# Designing a minibinder for gamma-glutamylcyclotransferase

The target is a gamma-glutamylcyclotransferase from the bacterial order Alteromonadales.

Target sequence: MSSQPEHLFVYGTLRAGYPNQHILDSIGGNRQSASLCGDLIESGWGAALGCPGLVLNPEGTVIQGEVFSSLNLHKHWDELDAFEGNEYQRVAAEVALHNGKVQLAWVYVVKLTK

The starting binder has 64 residues: SLSEEELVKLLRFAVEKSPRFRRRLDAVRKANGTLGELLQVFMALMAEHREEFERILREFLRSQ

The predicted pose of the binder on its target:
């Protein structure tokens, strides 16, 4: 029985050509251009360092990124969750692919606590 | 073993004291890097430029 690929939307340095590309390359999969609507905010101690966090917002701005698709992601979610850290949570969201199709993908968004 | 707060302070100190650390970490922020992505680059810099990092760490500890 073959598993279904899982999908991760990335908007930062995990993208191809960016400093942390190797993390997803080591998992193995395919990348394609994509976008979603949201807001990049500064929250938590990431804000003290000027790091943005994503908040999903259908009326927000268009956030450009990539969808990484892989049969191997199920083996690596714990590692990726730990890599992104406790200020982020992984949620499902609809992303627009470059061809106009909508793809359901996981994305790391800031936890809005308190 | 540094707390998250201590790690943030050390990273800010390194950016202040080192043009190399500042340039590399600023590039992550400009690329919309998350905190985890920034910390990964910081750890790579520590390993790649160990002597410079050890000097920064000694100065940081004296400043605490």
């Amino acid at each position: 029985m073959s598993s279904q690929p899982e999908h991760l939307f990335v908007y930062g340095t995990l993208r191809a050509g960016y400093p942390n590309q190797h993390i997803l390359d080591s998992i193995g999969g395919n990348r394609q251009s994509a976008s979603l609507c949201g807001d990049l905010i500064e929250s938590g101690w990431g804000a003290a360092l000027g790091c943005p966090g994503l908040v999903l917002n259908p009326e927000g701005t268009v956030i450009q990124g990539e969808v990484f698709s892989s049969l191997n992601l199920h083996k690596h979610w714990d590692e990726l969750d730990a890599f992104e850290g406790n200020e982020y949570q992984r949620v499902a969201a609809e992303v627009a692919l470059h061809n106009g199709k909508v793809q359901l993908a996981w994305v790391y968004v800031v936890k809005l606590t308190k | 073993s540094l707390s998250e707060e201590e790690l943030v302070k050390l990273l800010r100190f390194a950016v202040e004291k080192s043009p190399r650390f500042r340039r590399r970490l600023d590039a992550v922020r400009k690329a919309n890097g998350t905190l985890g992505e920034l910390l990964q680059v910081f750890m790579a810099l520590m390993a790649e430029h160990r002597e410079e990092f050890e000097r920064i760490l000694r100065e940081f500890l004296r400043s605490q």

The site on the target consists largely of loops, including Tyr11 to Arg15, Tyr18 to Asn20, Ser43 to Ala48 and the one bearing Glu87. Helices supply Ile23, Phe83 and Glu84, and strands supply Leu40 and Tyr88.

All structures and binding effects here are computed, and none is measured. Each variant makes one change to the best design so far and is compared with it.

## T34E

How does T34E alter the way the binder recognises the target?

Prediction: Recognition worsens.

The change puts a longer, negatively charged side chain in a binder loop. Neither the starting design nor this variant can be placed reliably on the target, so contacts cannot explain the result. Thr34 stays.

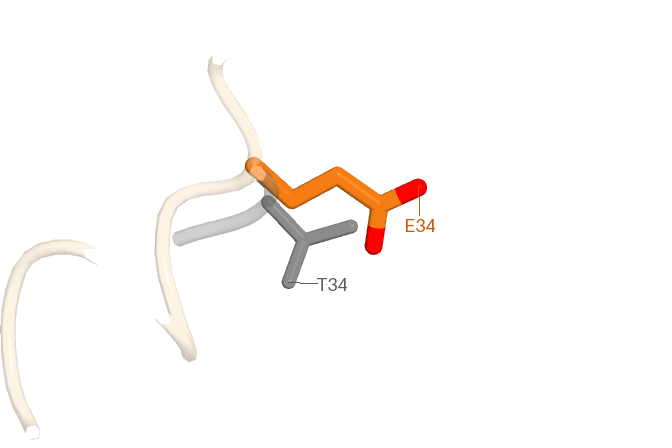
T34E, with the old binder laid onto the new pose, the old side chain gray and the new one orange; target residues, blue in other close-ups, are too distant to draw. Only one of the repeated predictions is pictured each time, with dashes for its possible hydrogen bonds; a bond that most other predictions lack is treated as absent in the text.

## E4M

True or false: compared with the starting design, E4M changes binding very little.

Prediction: False; binding improves.

With Glu4 in its first helix, the binder has no dependable position on the target. With methionine it gains one, and Met4 rests against target Trp45. A flexible, nonpolar side chain suits an indole ring, though removing a negative charge may also help. E4M is carried forward.

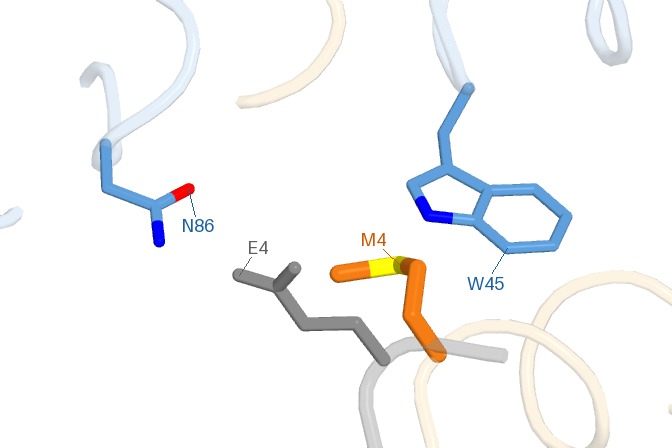
E4M, with target Trp45 and Asn86.

## E37Q

Up, down or flat: how does E37Q affect binding?

Prediction: Down, by a large margin.

Glu37, in the binder's third helix, hydrogen-bonds to both the backbone and side chain of target Thr13 and touches Phe83, while its own backbone bonds to target Asn20. Glutamine is nearly the same shape, yet it leaves the binder's placement uncertain. This suggests that the Thr13 loop needs a carboxylate, a stronger hydrogen-bond acceptor than an amide, even with the like charge of target Glu84 nearby. Glu37 stays.

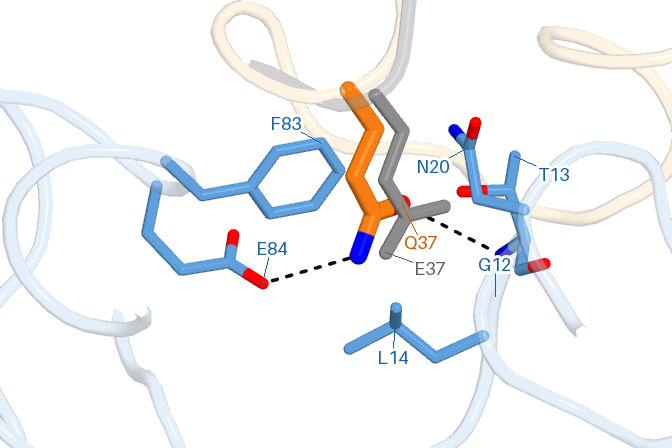
E37Q, with target Thr13, Asn20, Phe83 and Glu84.

## M4R

How does M4R alter recognition of the target?

Prediction: Recognition improves.

Binder Arg4 keeps methionine's contact with target Trp45 and adds a salt bridge to Glu87 and a hydrogen bond to the backbone of Glu84. Arginine probably suits this spot because its stem can lie against the ring while its positive tip reaches the acidic patch. Nearby contacts also rearrange: binder Asn32 now meets target Tyr11, and binder Glu5 leaves Trp45. Arg4 is carried forward.

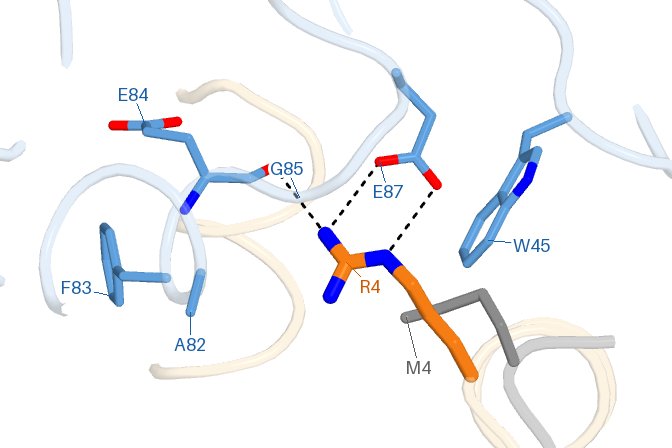
M4R, with the old binder laid onto the new pose, beside target Trp45, Glu84 and Glu87.

## V8P

True or false: compared with the best design so far, V8P makes little difference to binding.

Prediction: False; binding deteriorates sharply.

Val8, in the binder's first helix, sits against target Trp45 and Leu49. With proline, no reliable complex emerges. Proline lacks the backbone NH that a helix uses for hydrogen bonding, so it may distort the segment that also presents Arg4. The change is dropped.

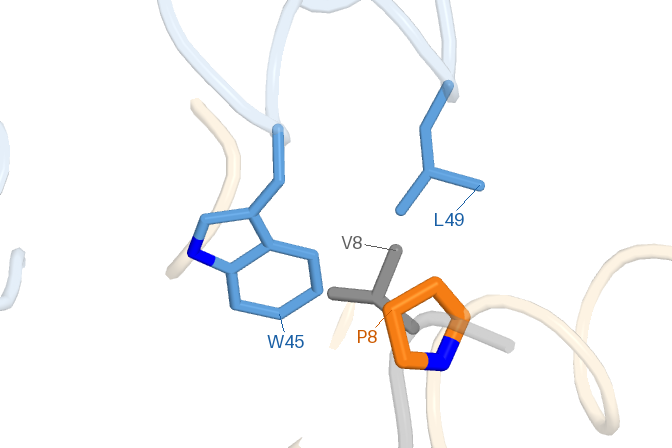
V8P, with target Trp45 and Leu49.

## L35F

Does L35F send binding up, send it down or leave it flat?

Prediction: Far down.

Leu35 begins the binder's third helix, nestling among target Trp45, Cys51, Glu87 and Tyr88. Phenylalanine keeps the backbone hydrogen bond to Tyr88 but trades packing against Cys51 and Tyr88 for Gly46 and Leu49. Binder Arg4 also loses its hydrogen bond to the target's Glu84 backbone. The rigid ring seems to fit this space poorly and to disturb its neighbours. Leu35 stays.

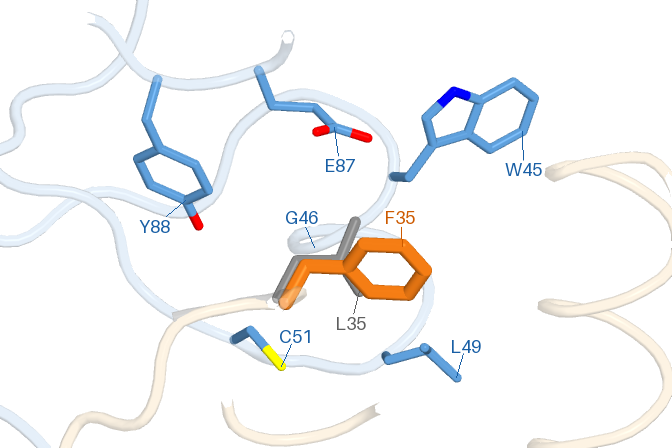
L35F, with target Trp45, Gly46, Leu49, Cys51, Glu87 and Tyr88.

## L35K

What does L35K do to recognition of the target?

Prediction: Recognition worsens greatly.

Binder Leu35 touches target Glu87, so a lysine might in principle form a salt bridge there. Instead, the binder no longer settles into a clear position. Leucine's other partners, Trp45, Cys51 and Tyr88, are largely nonpolar, and burying a charge among them is probably costly. Leucine is retained.

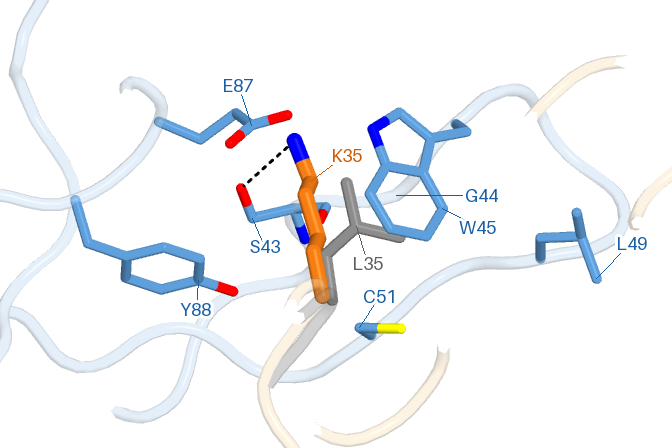
L35K, with target Trp45, Cys51, Glu87 and Tyr88.

## Q40E

True or false: Q40E leaves binding much as it is.

Prediction: False; binding improves.

In the binder's third helix, Gln40 and Glu40 both lie against target Asn20 and Phe83. No new hydrogen bond or salt bridge appears, and binder Leu35 loses touch with target Cys51, so the contacts do not explain the gain. Q40E is carried forward alongside Arg4.

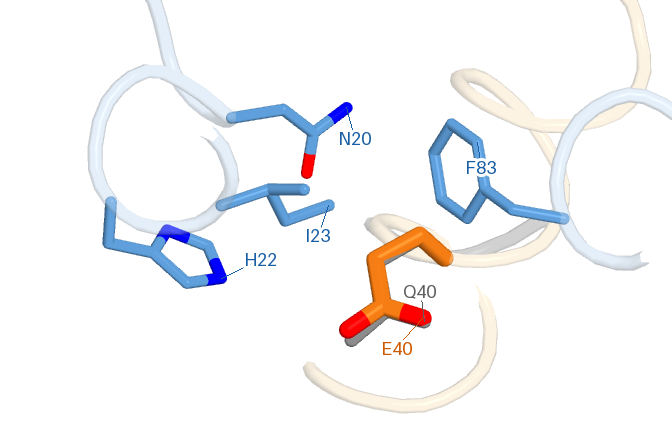
Q40E, with target Asn20, His22, Ile23 and Phe83.

## E37F

Up, down or flat: where does binding go with E37F?

Prediction: Steeply down.

Binder Glu37 fits against target Thr13, Leu14 and Phe83 and hydrogen-bonds to Thr13. The phenylalanine variant has no trustworthy placement. An aromatic ring could suit Leu14 or Phe83, but it cannot replace those hydrogen bonds and may be too bulky for the loop. Glu37 stays.

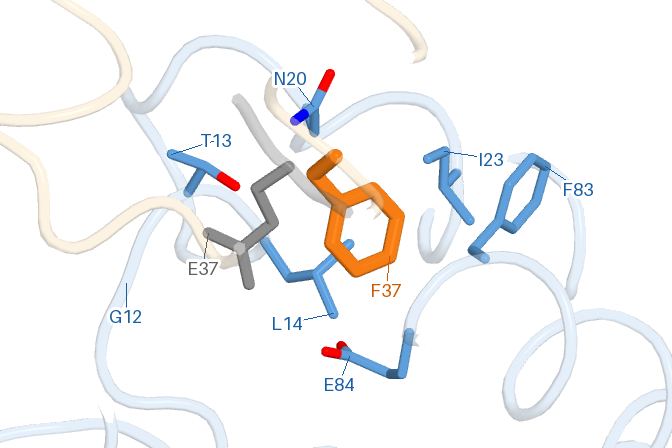
E37F, with target Thr13, Leu14, Asn20, Phe83 and Glu84.

## N32Y

How does N32Y alter the way the binder recognises the target?

Prediction: Recognition is essentially unchanged.

Asn32, in a binder loop, touches target Tyr11. Tyrosine instead reaches target Leu40 and hydrogen-bonds to Glu42. The binder's second helix gains contacts with target Trp45 and Ser43, while binder Thr34 and Leu35 lose packing against Tyr11 and Glu87, respectively. The gains and losses may simply cancel, and the change is not kept.

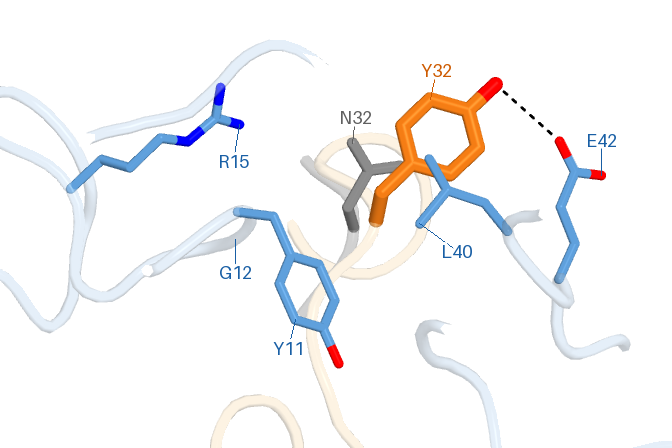
N32Y, with target Tyr11, Leu40 and Glu42.

## L25F

True or false: compared with the best design so far, L25F changes binding very little.

Prediction: False; binding deteriorates.

Leu25, in the binder's second helix, only grazes target Trp45 in this design. Phenylalanine reaches target Leu49, while binder Leu35 and Glu37 gain contacts with Trp45 and Gly12, respectively. These additions do not account for the decline. One possibility is that the larger ring fits less well among the binder's own helices. Leu25 stays.

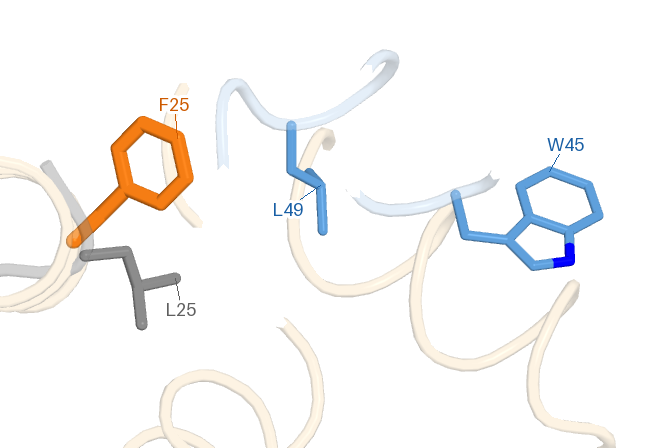
L25F, with target Trp45 and Leu49.

## L25Y

Is binding up, down or flat with L25Y?

Prediction: Down, and substantially so.

In place of leucine's faint contact with target Trp45, binder Tyr25 lies against Leu49 and hydrogen-bonds to its backbone. Binder Arg29 also bonds to the backbone of target Gly50. However, binder Arg4 loses its bond to the Glu84 backbone, and binder Asn32 leaves Tyr11. Engaging the Leu49 edge may draw the binder away from more useful partners. The change is dropped.

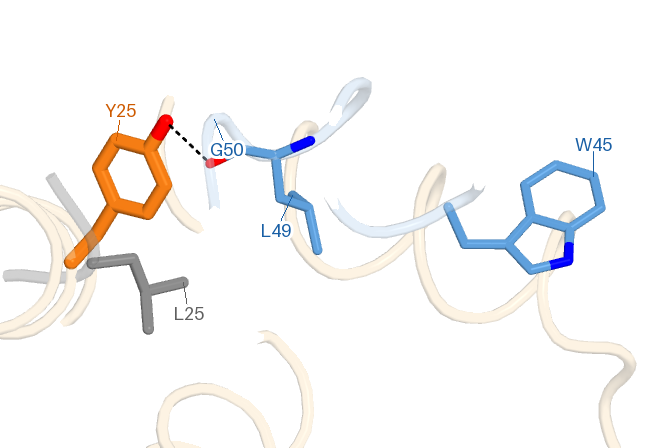
L25Y, with target Trp45, Leu49 and Gly50.

## E37I

How does recognition of the target respond to E37I?

Prediction: Recognition becomes much worse.

Isoleucine is branched and nonpolar, with no way to reproduce the side-chain hydrogen bonds from binder Glu37 to target Thr13, and the binding arrangement becomes uncertain. An amide, an aromatic ring and an aliphatic group all fare badly here, which points to a specific need for the carboxylate. Glu37 is retained.

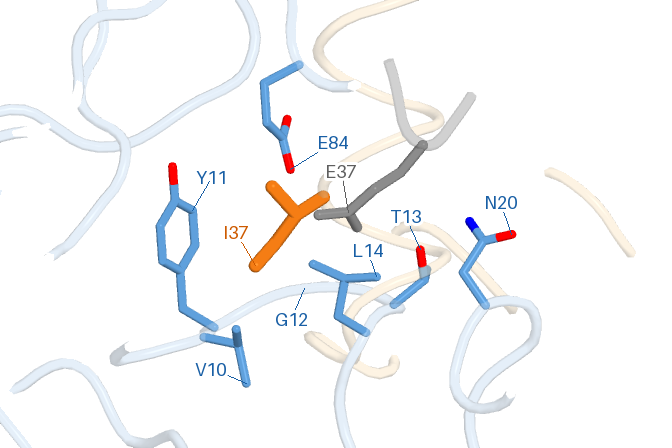
E37I, with the variant laid onto the earlier design's pose, beside target Gly12, Thr13, Leu14, Asn20 and Glu84.

## G36Q

True or false: G36Q has little effect on binding.

Prediction: False; binding deteriorates severely.

Gly36, in the binder's third helix, just brushes target Phe83, Glu84 and Tyr88. With glutamine, the binder cannot be placed with confidence. Having no side chain probably lets this helix approach closely enough for binder Leu35 and Glu37 to reach their partners. Gly36 stays.

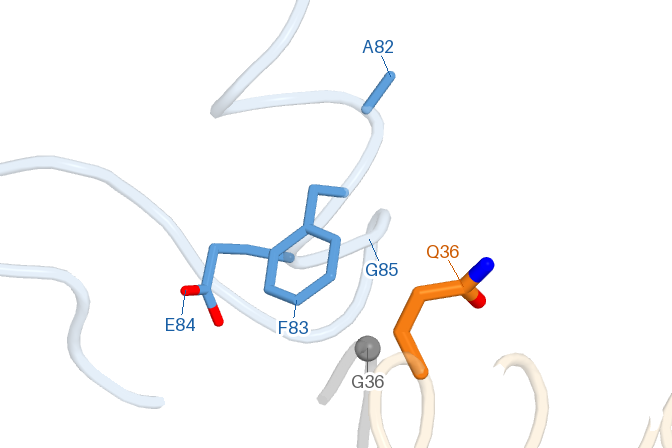
G36Q, with target Ala82, Phe83, Glu84 and Gly85.

## V8K

Up, down or flat: how does V8K affect binding?

Prediction: Up, by a large margin.

Binder Val8 touches target Leu49 in the best design so far. Lysine exchanges that contact for a salt bridge with target Glu87, joining binder Arg4 one helical turn away. Binder Leu25 now settles against target Trp45, and binder Asp26 hydrogen-bonds to it. Better charge pairing and a closer hold on Trp45 plausibly outweigh the new proximity of binder Glu5 to the like-charged Glu87. V8K is carried forward with Arg4 and Glu40.

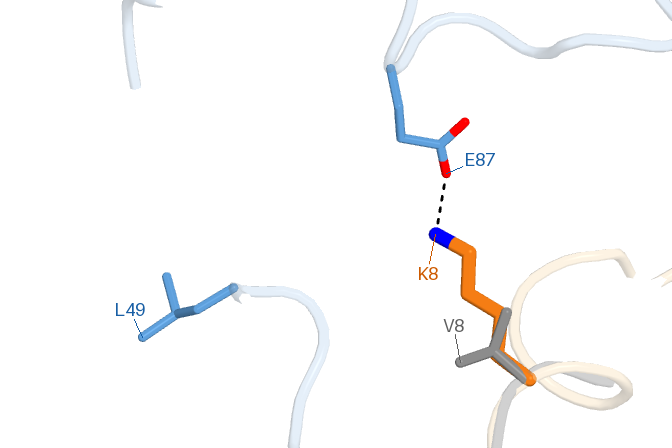
V8K, with target Leu49 and Glu87.

## L25R

How does L25R alter recognition of the target?

Prediction: Recognition worsens greatly.

Binder Leu25 rests on target Trp45, whereas arginine only skims Ala48 and Leu49. The whole binder shifts: its Leu11 and Val15 lose Trp45, and its Arg12 loses Ala47. A long, charged side chain appears to break up the nonpolar cluster around the indole. Leu25 stays.

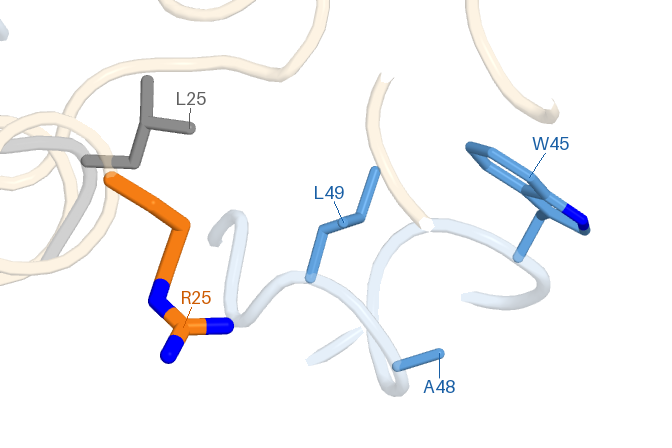
L25R, with target Trp45, Ala48 and Leu49.

## T34K

True or false: compared with the best design so far, T34K hardly changes binding.

Prediction: False; binding deteriorates sharply.

Binder Thr34 sits among target Tyr11, Glu84 and Tyr88 and hydrogen-bonds to Glu84. Lysine keeps these neighbours, adds target Tyr108 and forms a salt bridge with Glu84, while binder Asn32 loses target Leu40. Contacts alone do not explain so large a drop. Since glutamate also fares worse here, the position may favor a small, neutral side chain over a long one of either charge. Thr34 is retained.

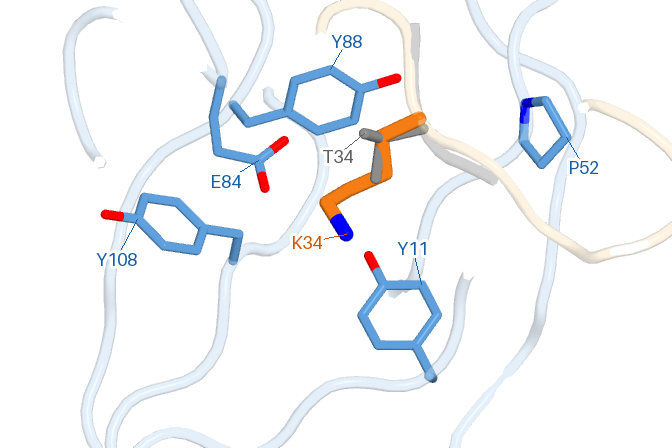
T34K, with target Tyr11, Pro52, Glu84, Tyr88 and Tyr108.

## K8A

Does binding go up, go down or stay flat with K8A?

Prediction: Down.

Alanine removes the salt bridge between binder Lys8 and target Glu87 and makes only a glancing contact with target Leu49. Binder Glu40 also loses target Ile23. Binder Arg4 gains packing against Glu87 and binder Glu5 no longer crowds that charge, but this apparently does not compensate. The result supports a role for lysine's positive charge, and Lys8 stays.

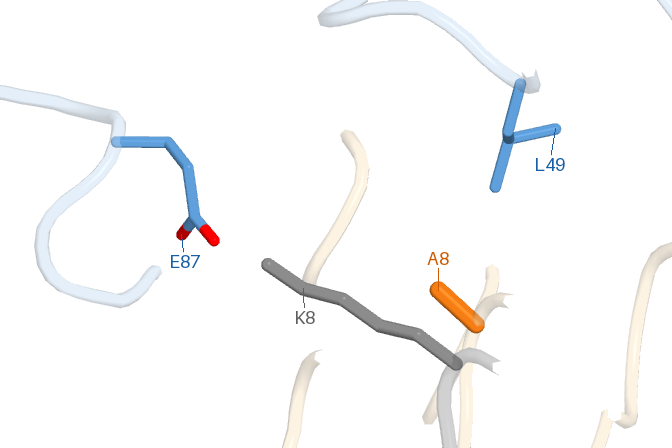
K8A, with target Leu49 and Glu87.

## What this target wants from a binder

The best design overall is the V8K variant, which differs from the start by E4R, V8K and Q40E. It is predicted to bind far better than the start, with a confidently modelled interface.

Final sequence: SLSREELKKLLRFAVEKSPRFRRRLDAVRKANGTLGELLEVFMALMAEHREEFERILREFLRSQ

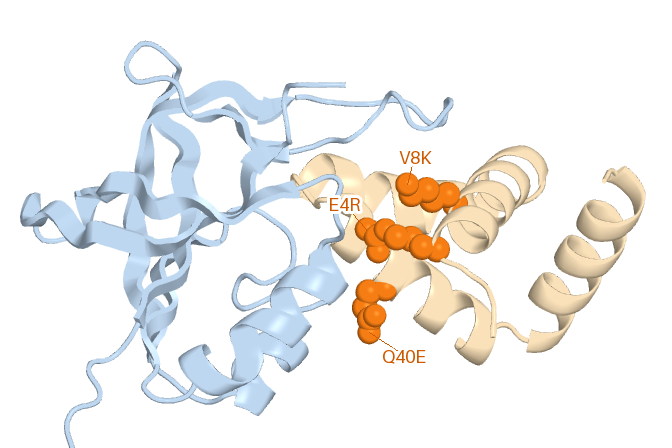
The whole final complex, with the target pale blue, the binder pale orange and the side chains changed by E4R, V8K and Q40E as orange spheres.

The predictions favor a close fit around the start of the binder's third helix. Glu37 supplies a carboxylate to target Thr13, Gly36 appears to leave room for a close approach, Leu35 fits against target Tyr88, and the compact Thr34 hydrogen-bonds to target Glu84. Glutamate is preferred to glutamine at binder position 40, for reasons that remain unclear, while position 32 accepts asparagine or tyrosine.

On the first helix, the predictions favor long, positive side chains, with binder Arg4 and Lys8 both pairing with target Glu87. Target Trp45 is best served by a mostly aliphatic cradle of binder Leu11, Val15, Leu25 and Leu38, with a hydrogen bond from binder Asp26.

The changes to avoid, on these predictions, are proline at binder position 8, aromatic or positive side chains at 25 and 35, long charged ones at 34, added bulk at 36 and loss of the carboxylate at 37. An extra contact or salt bridge seems to help only when the side chain also suits the space it occupies.